# Editing a minibinder against a YdhG-like domain

The target is a YdhG-like domain-containing protein from Bacteria candidate phyla: MTTISHYSSINDLLSKLSPEHRFLVEKARTLLLKYGAKETLKSIHICYKFPNNMRFYLNSYKKKFPILSCNCYRIFDEYPMLQHLFDAQAKYITKIFLRNEDVFQQKAIEQLIKLTSESKPTKNSL

The starting design is a minibinder of 91 residues: GVEIDDDAMFVILSLFPFESPEEARALLRKELGKAYEAAGGEEALAKALESLARQLRKRKGVSDEDLEALLVFFAPKEVVIDGDNVRVRPQ

Predicted complex (target, then binder):
Amino acid sequence: MTTISHYSSINDLLSKLSPEHRFLVEKARTLLLKYGAKETLKSIHICYKFPNNMRFYLNSYKKKFPILSCNCYRIFDEYPMLQHLFDAQAKYITKIFLRNEDVFQQKAIEQLIKLTSESKPTKNSL
Amino acid sequence: GVEIDDDAMFVILSLFPFESPEEARALLRKELGKAYEAAGGEEALAKALESLARQLRKRKGVSDEDLEALLVFFAPKEVVIDGDNVRVRPQ
């Protein structure tokens, strides 16, 4: 039997993560906020929306690694060198498994967030 | 009909393999529309989520964790998964 509950706040969610997952989630969170995302808690997902309607989601619910998801597959078309640095497992959504040891991942994630925040606005996120 | 917002579409597409976003949207409209359009309340929503869960479990490679992550997104309160049973509770 598995029970899933809503969190009362982002701080509540973060307090329930393992120290390792919290550290990784908070690093990604810092980058998303740095580049101007509006942060919203949706159940177990921390949702980040930029003014251009591009979005990221943080989720580590019962996962080996925290996952940063985004609708930025078009960014990879324009900047294909970023494809070498990320896991692109979902057909329409890019998924990045956050790993503690990967300094190059950290820099690539920041570059992706920056480029996504600066990309041309889209009417349709998908 | 029921309007499926972008956050819901993002979550389902990130968790489950669909041939197209339109397929995912159609599934969500079908399974959740009864609860949202009728004055059904939490019981109708719970039944809709149970039906959605059954449909998604038929797909290849569906984990209970991914299913839970999606169902919690739609539930206003707590969701309990016990084998094939899904229940929505206020706490």

The site lies largely on the target's strands. Binder helix 1 sets F10 among target residues including Y57, I93 and L126, while its D6 and D7 face the positive charges of R55 and K42. Binder helix 4 runs past target I44, H45, K62 and K63, and binder strand 1 pairs with target T2 and I4.

All structures and outcomes here come from a prediction model, and no binding has been measured. Each mutant is made from, and compared with, the current lead, initially the starting design.

## V to S at position 80

Changing V to S at position 80 is predicted to leave binding about the same. Serine, like valine, rests against target M1 from strand 1, although binder A75 loses its backbone hydrogen bond to target H6. A hydrophobic side chain seems unnecessary here. The lead is unchanged.

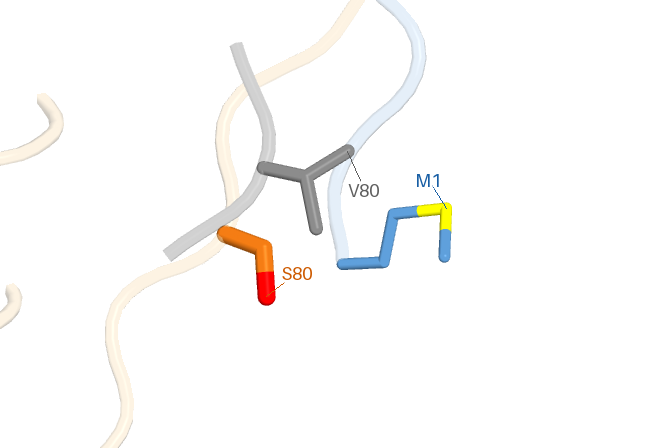
V to S at position 80 beside target M1, with the old binder laid onto the new pose; in close-ups the old side chain is gray, the new one orange and target residues blue. Only one of the repeated predictions is pictured each time, with dashes for its possible hydrogen bonds; only those that persist from model to model count as bonds in the text.

## E to K at position 78

E to K at position 78 is expected neither to help nor to hurt, and is not kept. The strand glutamate lies against target T3, whereas lysine finds no steady partner. Binder D7 and F73 also lose some packing. Tolerance of a charge reversal suggests that this side chain contributes little.

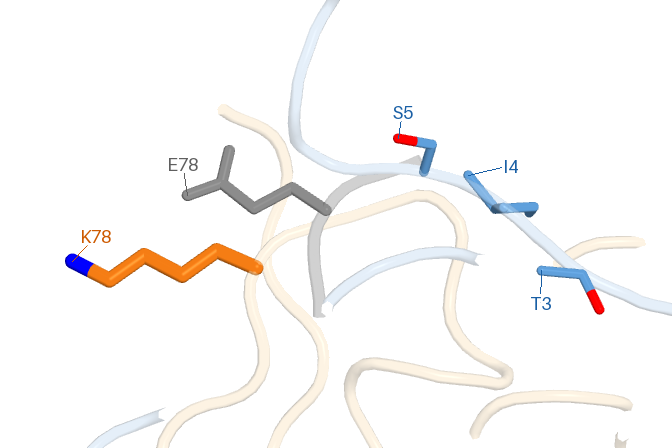
E to K at position 78, with target T3, I4 and S5.

## V to S at position 72

With V to S at position 72, predicted affinity hardly moves, so valine stays. In helix 4 it touches target I4 and I44. Serine keeps I4, loses I44 and hydrogen-bonds to target S43, while a few contacts elsewhere drop away. The polar contact may offset the lost packing.

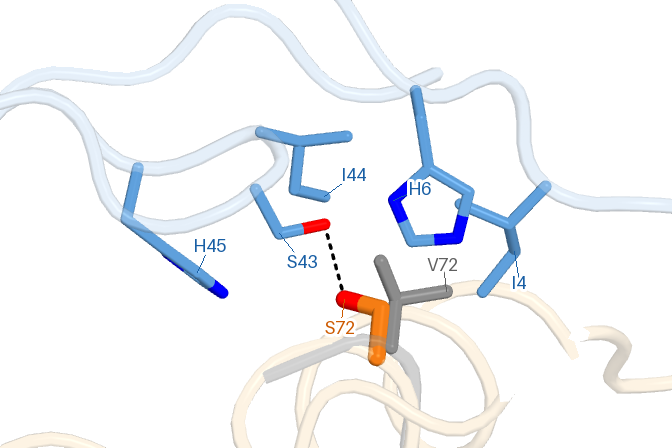
V to S at position 72, with target I4, S43 and I44.

## S to F at position 20, D to E at position 66, F to K at position 73

This mutant is predicted to bind far worse and is discarded. In the lead, loop residue S20 grazes target Y92, while on helix 4, D66 forms a salt bridge with target K63 and F73 lies against K42 and H45. The model cannot place the mutant reliably, and no single edit can be blamed.

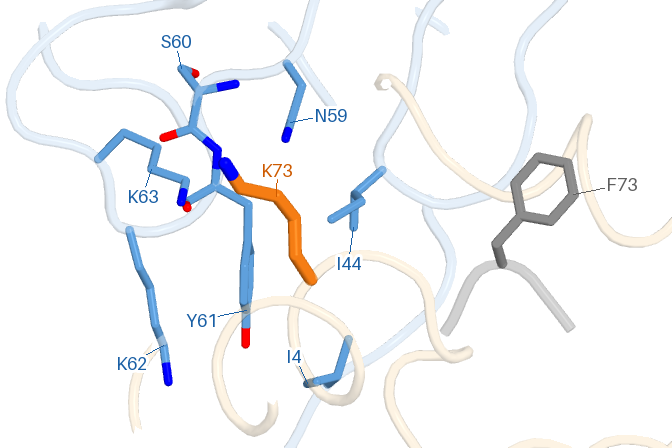
F to K at position 73, overlaid on the earlier pose, with target I44, Y61 and K63.

## D to T at position 6

The model finds D to T at position 6 about as likely to bind as the lead, which stands. Aspartate in helix 1 forms a salt bridge with target R55, and threonine merely leans on that arginine. This charge pair appears dispensable, perhaps because binder D7 also reaches R55.

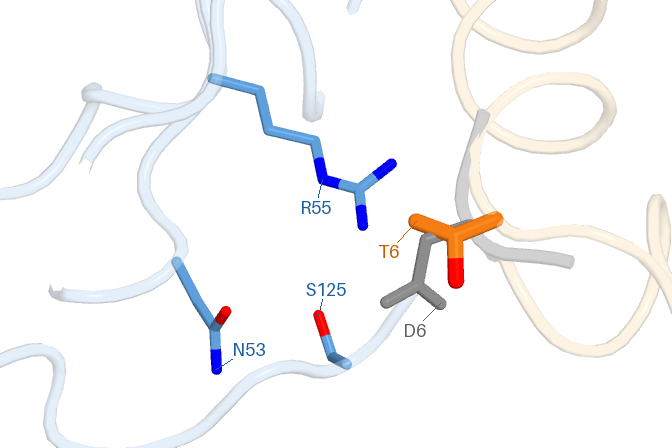
D to T at position 6, with target N53 and R55.

## D to W at position 7

D to W at position 7 is predicted to diminish binding sharply. The helix 1 aspartate makes salt bridges with target K42 and R55 and hydrogen-bonds to Y57. Tryptophan yields no dependable pose, plausibly because a bulky, uncharged ring cannot serve this polar cluster. D7 is retained.

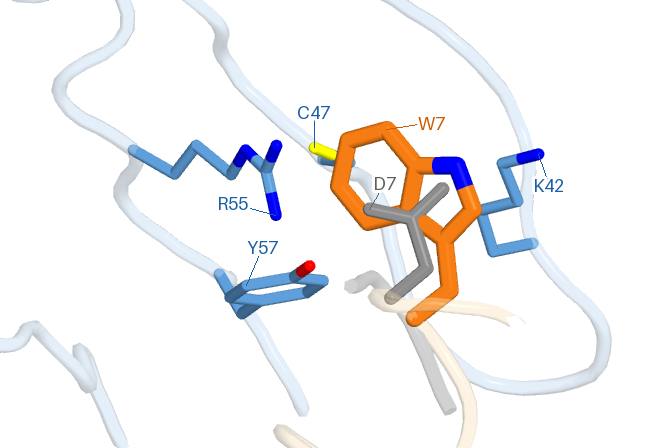
D to W at position 7, with target K42, R55 and Y57.

## V to D at position 79

V to D at position 79 is expected to reduce affinity, and is dropped. The valine pairs backbone to backbone with target I4, but the mutant's placement is uncertain. Aspartate favors strands much less than valine does, so it may unsettle the geometry behind that pairing.

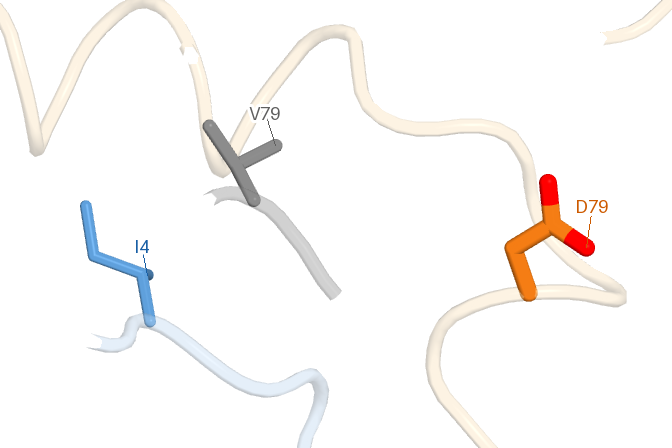
V to D at position 79, overlaid on the earlier pose, with target I4.

## V to W at position 80

No real change in binding is predicted for V to W at position 80, and the lead stands. Tryptophan gives up valine's contact with target M1 and finds no lasting replacement. Together with the serine result, this suggests that the M1 contact matters little.

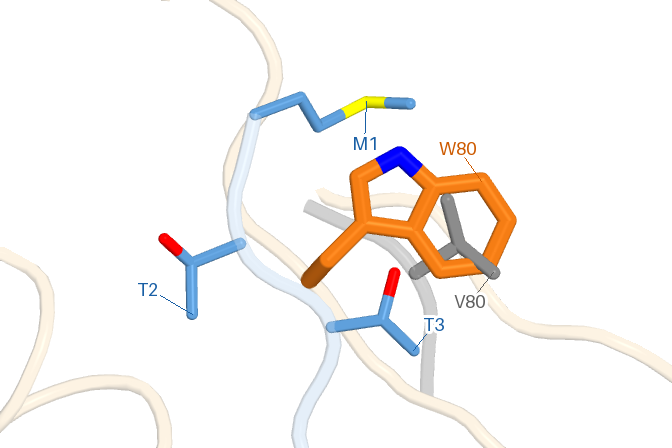
V to W at position 80, with target M1, T2 and T3.

## F to W at position 73

F to W at position 73 leaves expected affinity much as it is. The larger ring keeps phenylalanine's contacts with target K42 and H45 and also reaches T3 and S43. Why this brings no gain is unclear from the contacts. The edit is not adopted.

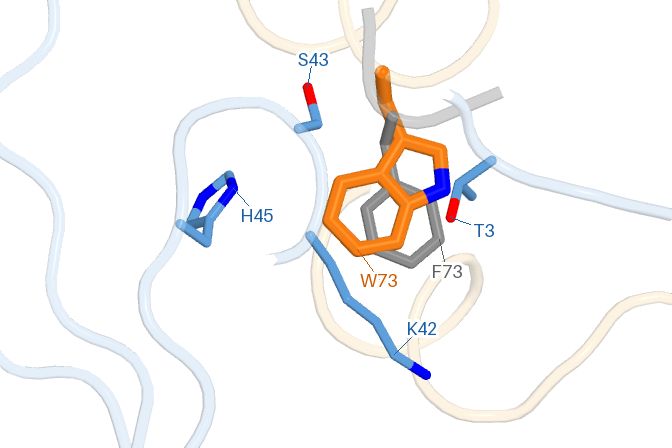
F to W at position 73, with target T3, K42, S43 and H45.

## A to E at position 69

A to E at position 69 is predicted to boost binding. Alanine in helix 4 offers only a backbone hydrogen bond to target H45. Glutamate lies along I44 and H45, hydrogen-bonds to H45 and N59, and forms a salt bridge with K63. Its length and charge seem to suit this polar patch, although binder F73 slips off H45. This mutant becomes the current lead.

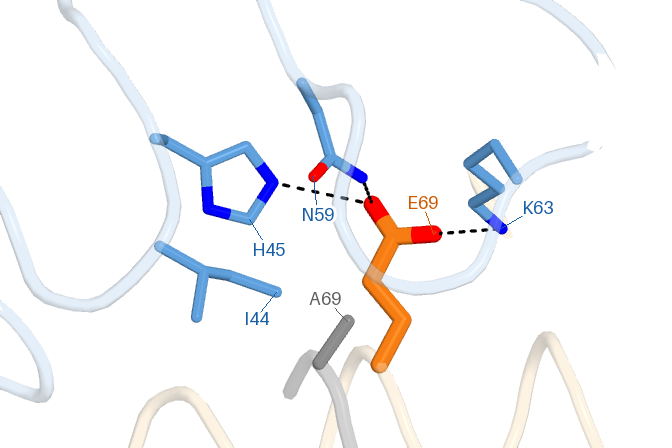
A to E at position 69, with target I44, H45, N59 and K63.

## V to L at position 11, E to D at position 68, E to S at position 69

Together these edits are expected to hurt, and the lead is kept. L11 in helix 1 still touches target H45, and D68 preserves the salt bridge to K62 but not the packing. S69 only brushes the residues around it, losing the hydrogen bonds and the K63 salt bridge. That loss is the likeliest cause, though the edits are not separated.

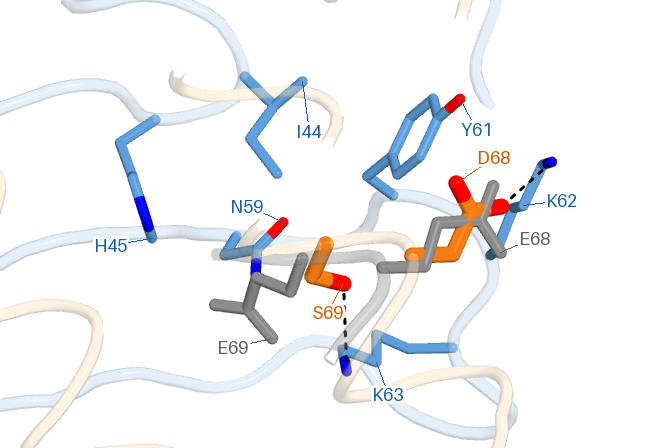
E to S at position 69 and E to D at position 68, with target H45, N59, K62 and K63.

## V to I at position 72

V to I at position 72 is expected to enhance affinity. In the current lead, valine touches target I44 and makes a backbone hydrogen bond to S43. Isoleucine keeps both and reaches I4 and Y61, so its extra carbon probably fills this hydrophobic space better. The edit is carried forward.

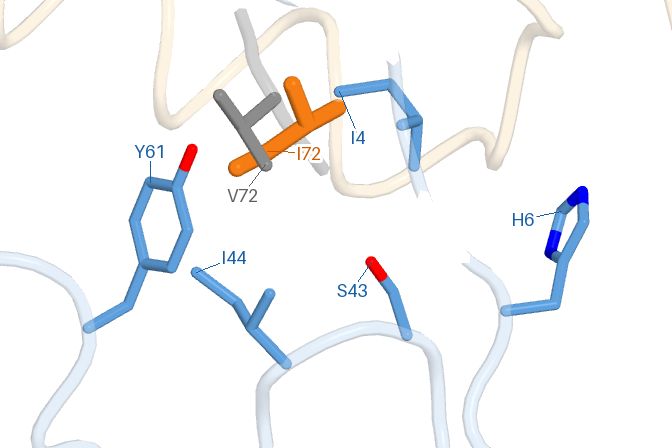
V to I at position 72, with target I4, I44 and Y61.

## E to L at position 68

E to L at position 68 is predicted to bind better and gives a new lead. The helix 4 glutamate hydrogen-bonds to target T2 and forms a salt bridge with K62. Leucine instead lies along T2, T3 and I4, suggesting that covering this strand is worth more than an exposed charge pair. Other contacts shift too: binder I72 leaves target S43 and I44 and gains a backbone hydrogen bond to H6.

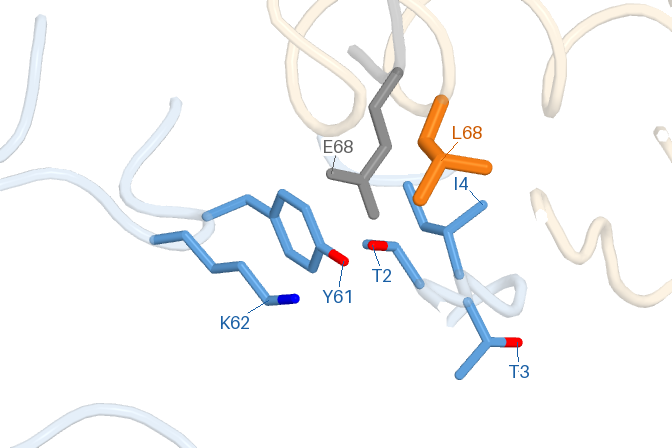
E to L at position 68, with target T2, T3, I4 and K62.

## K to E at position 77

Predicted binding is essentially unaffected by K to E at position 77, so the lead stays. Either loop residue pairs with target H6 through the backbone, which probably explains why the charge makes little difference.

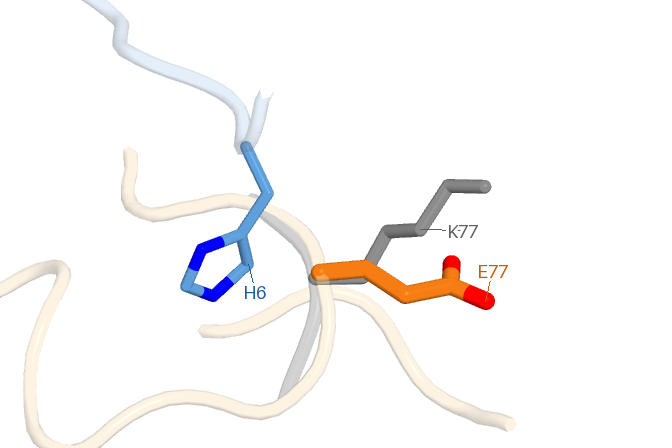
K to E at position 77, with target H6.

## F to Y at position 18, D to L at position 64, V to P at position 80

By the model, this mutant is far less likely to bind, and it is set aside. In the lead, loop residue F18 skims target K91 and Y92, D64 in helix 4 skims T2, and V80 touches M1. No reliable pose emerges. Proline, unlike serine or tryptophan, could distort the strand between the pairing residues V79 and I81, but the other edits may contribute.

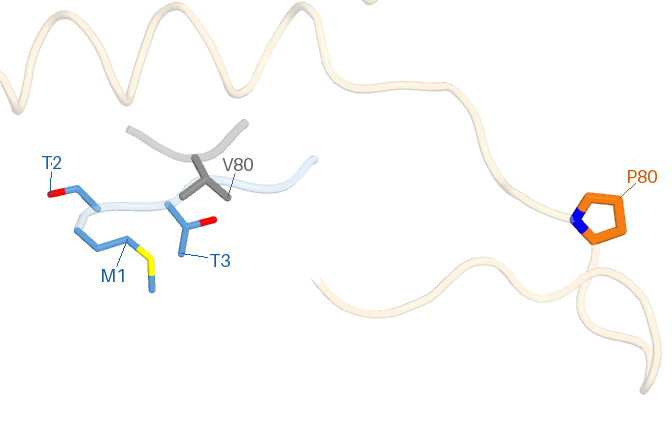
V to P at position 80, overlaid on the earlier pose, with target M1, T2 and T3.

## L to N at position 15, F to R at position 73, K to E at position 77

This combination is expected to help, and all three edits enter the lead. In helix 1, L15 has no steady partner, and N15 just reaches target K95. Arginine trades F73's packing on H45 for contact with K42, including a hydrogen bond to its backbone. E77 keeps the H6 pairing. Since that edit alone changes little, the gain may come from the others, with R73 a plausible but unproven source.

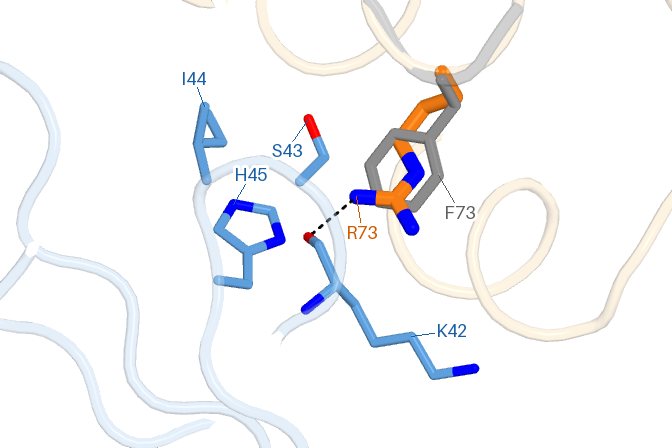
F to R at position 73, with target K42 and H45.

## P to R at position 76

P to R at position 76 is predicted to diminish binding greatly. Proline only grazes target H6, so its contacts do not explain why the mutant lacks a dependable pose. Its rigid ring may shape the loop leading into strand 1. P76 stays.

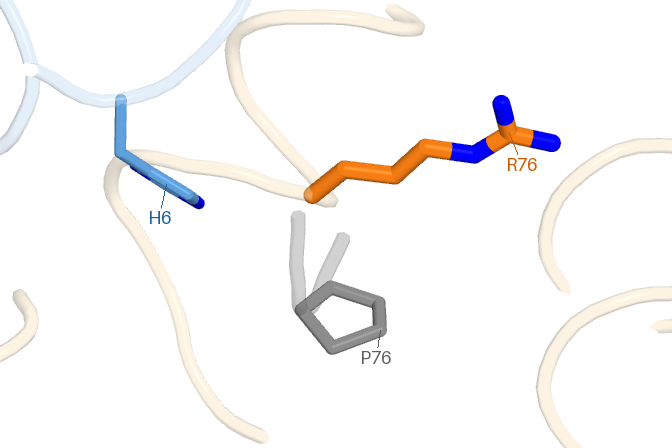
P to R at position 76, overlaid on the earlier pose, with target H6.

## D to E at position 6

D to E at position 6 is expected to make little difference and is not taken up. Both acids lie against target R55 and form a salt bridge with it, so the extra length seems to add nothing.

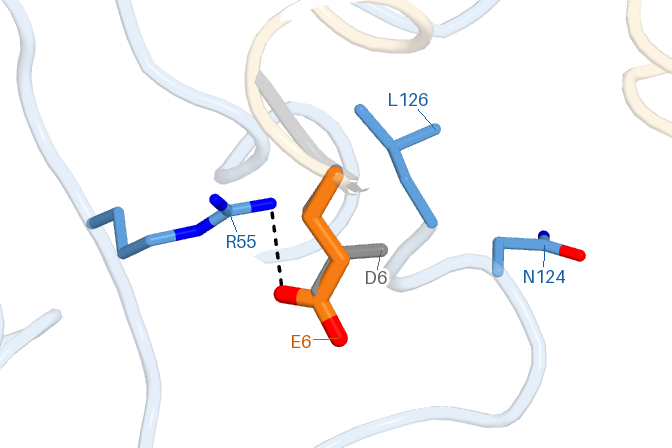
D to E at position 6, with target R55 and L126.

## The final design and what the target favors

The best design overall carries N15, L68, E69, I72, R73 and E77: GVEIDDDAMFVILSNFPFESPEEARALLRKELGKAYEAAGGEEALAKALESLARQLRKRKGVSDEDLLELLIRFAPEEVVIDGDNVRVRPQ

It is predicted to bind far better than the starting design, with a confidently modelled interface.

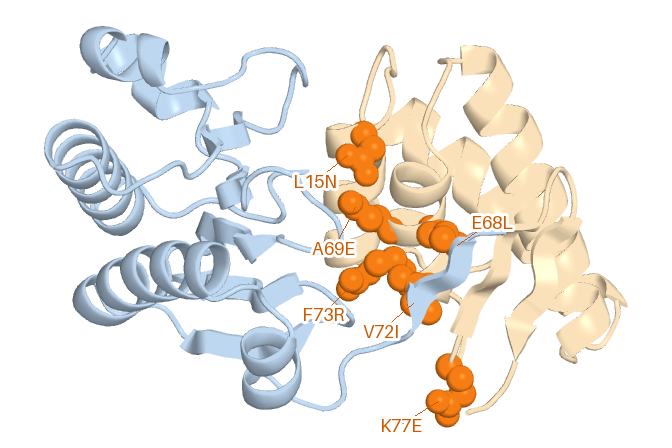
The final complex, with the target pale blue, the binder pale orange and side chains that differ from the start as orange spheres.

The predictions favor a small acid at binder position 7, facing target K42 and Y57, and a long one at 69, reaching N59 and K63. They favor aliphatic side chains near target I4, namely leucine at 68 and isoleucine at 72. Binder F10 remains nestled against target Y57 and I93, though it is never varied, and the support for R73 comes only from a combined edit.

Backbone pairing with target T2, I4 and H6 completes the modelled interface, which appears to want a strand-forming residue at binder position 79 and proline at 76. Positions 6, 77, 78 and 80 tolerate the single edits tried. The predictions argue against tryptophan at 7, aspartate at 79 and arginine at 76, and less certainly against serine at 69 and proline at 80.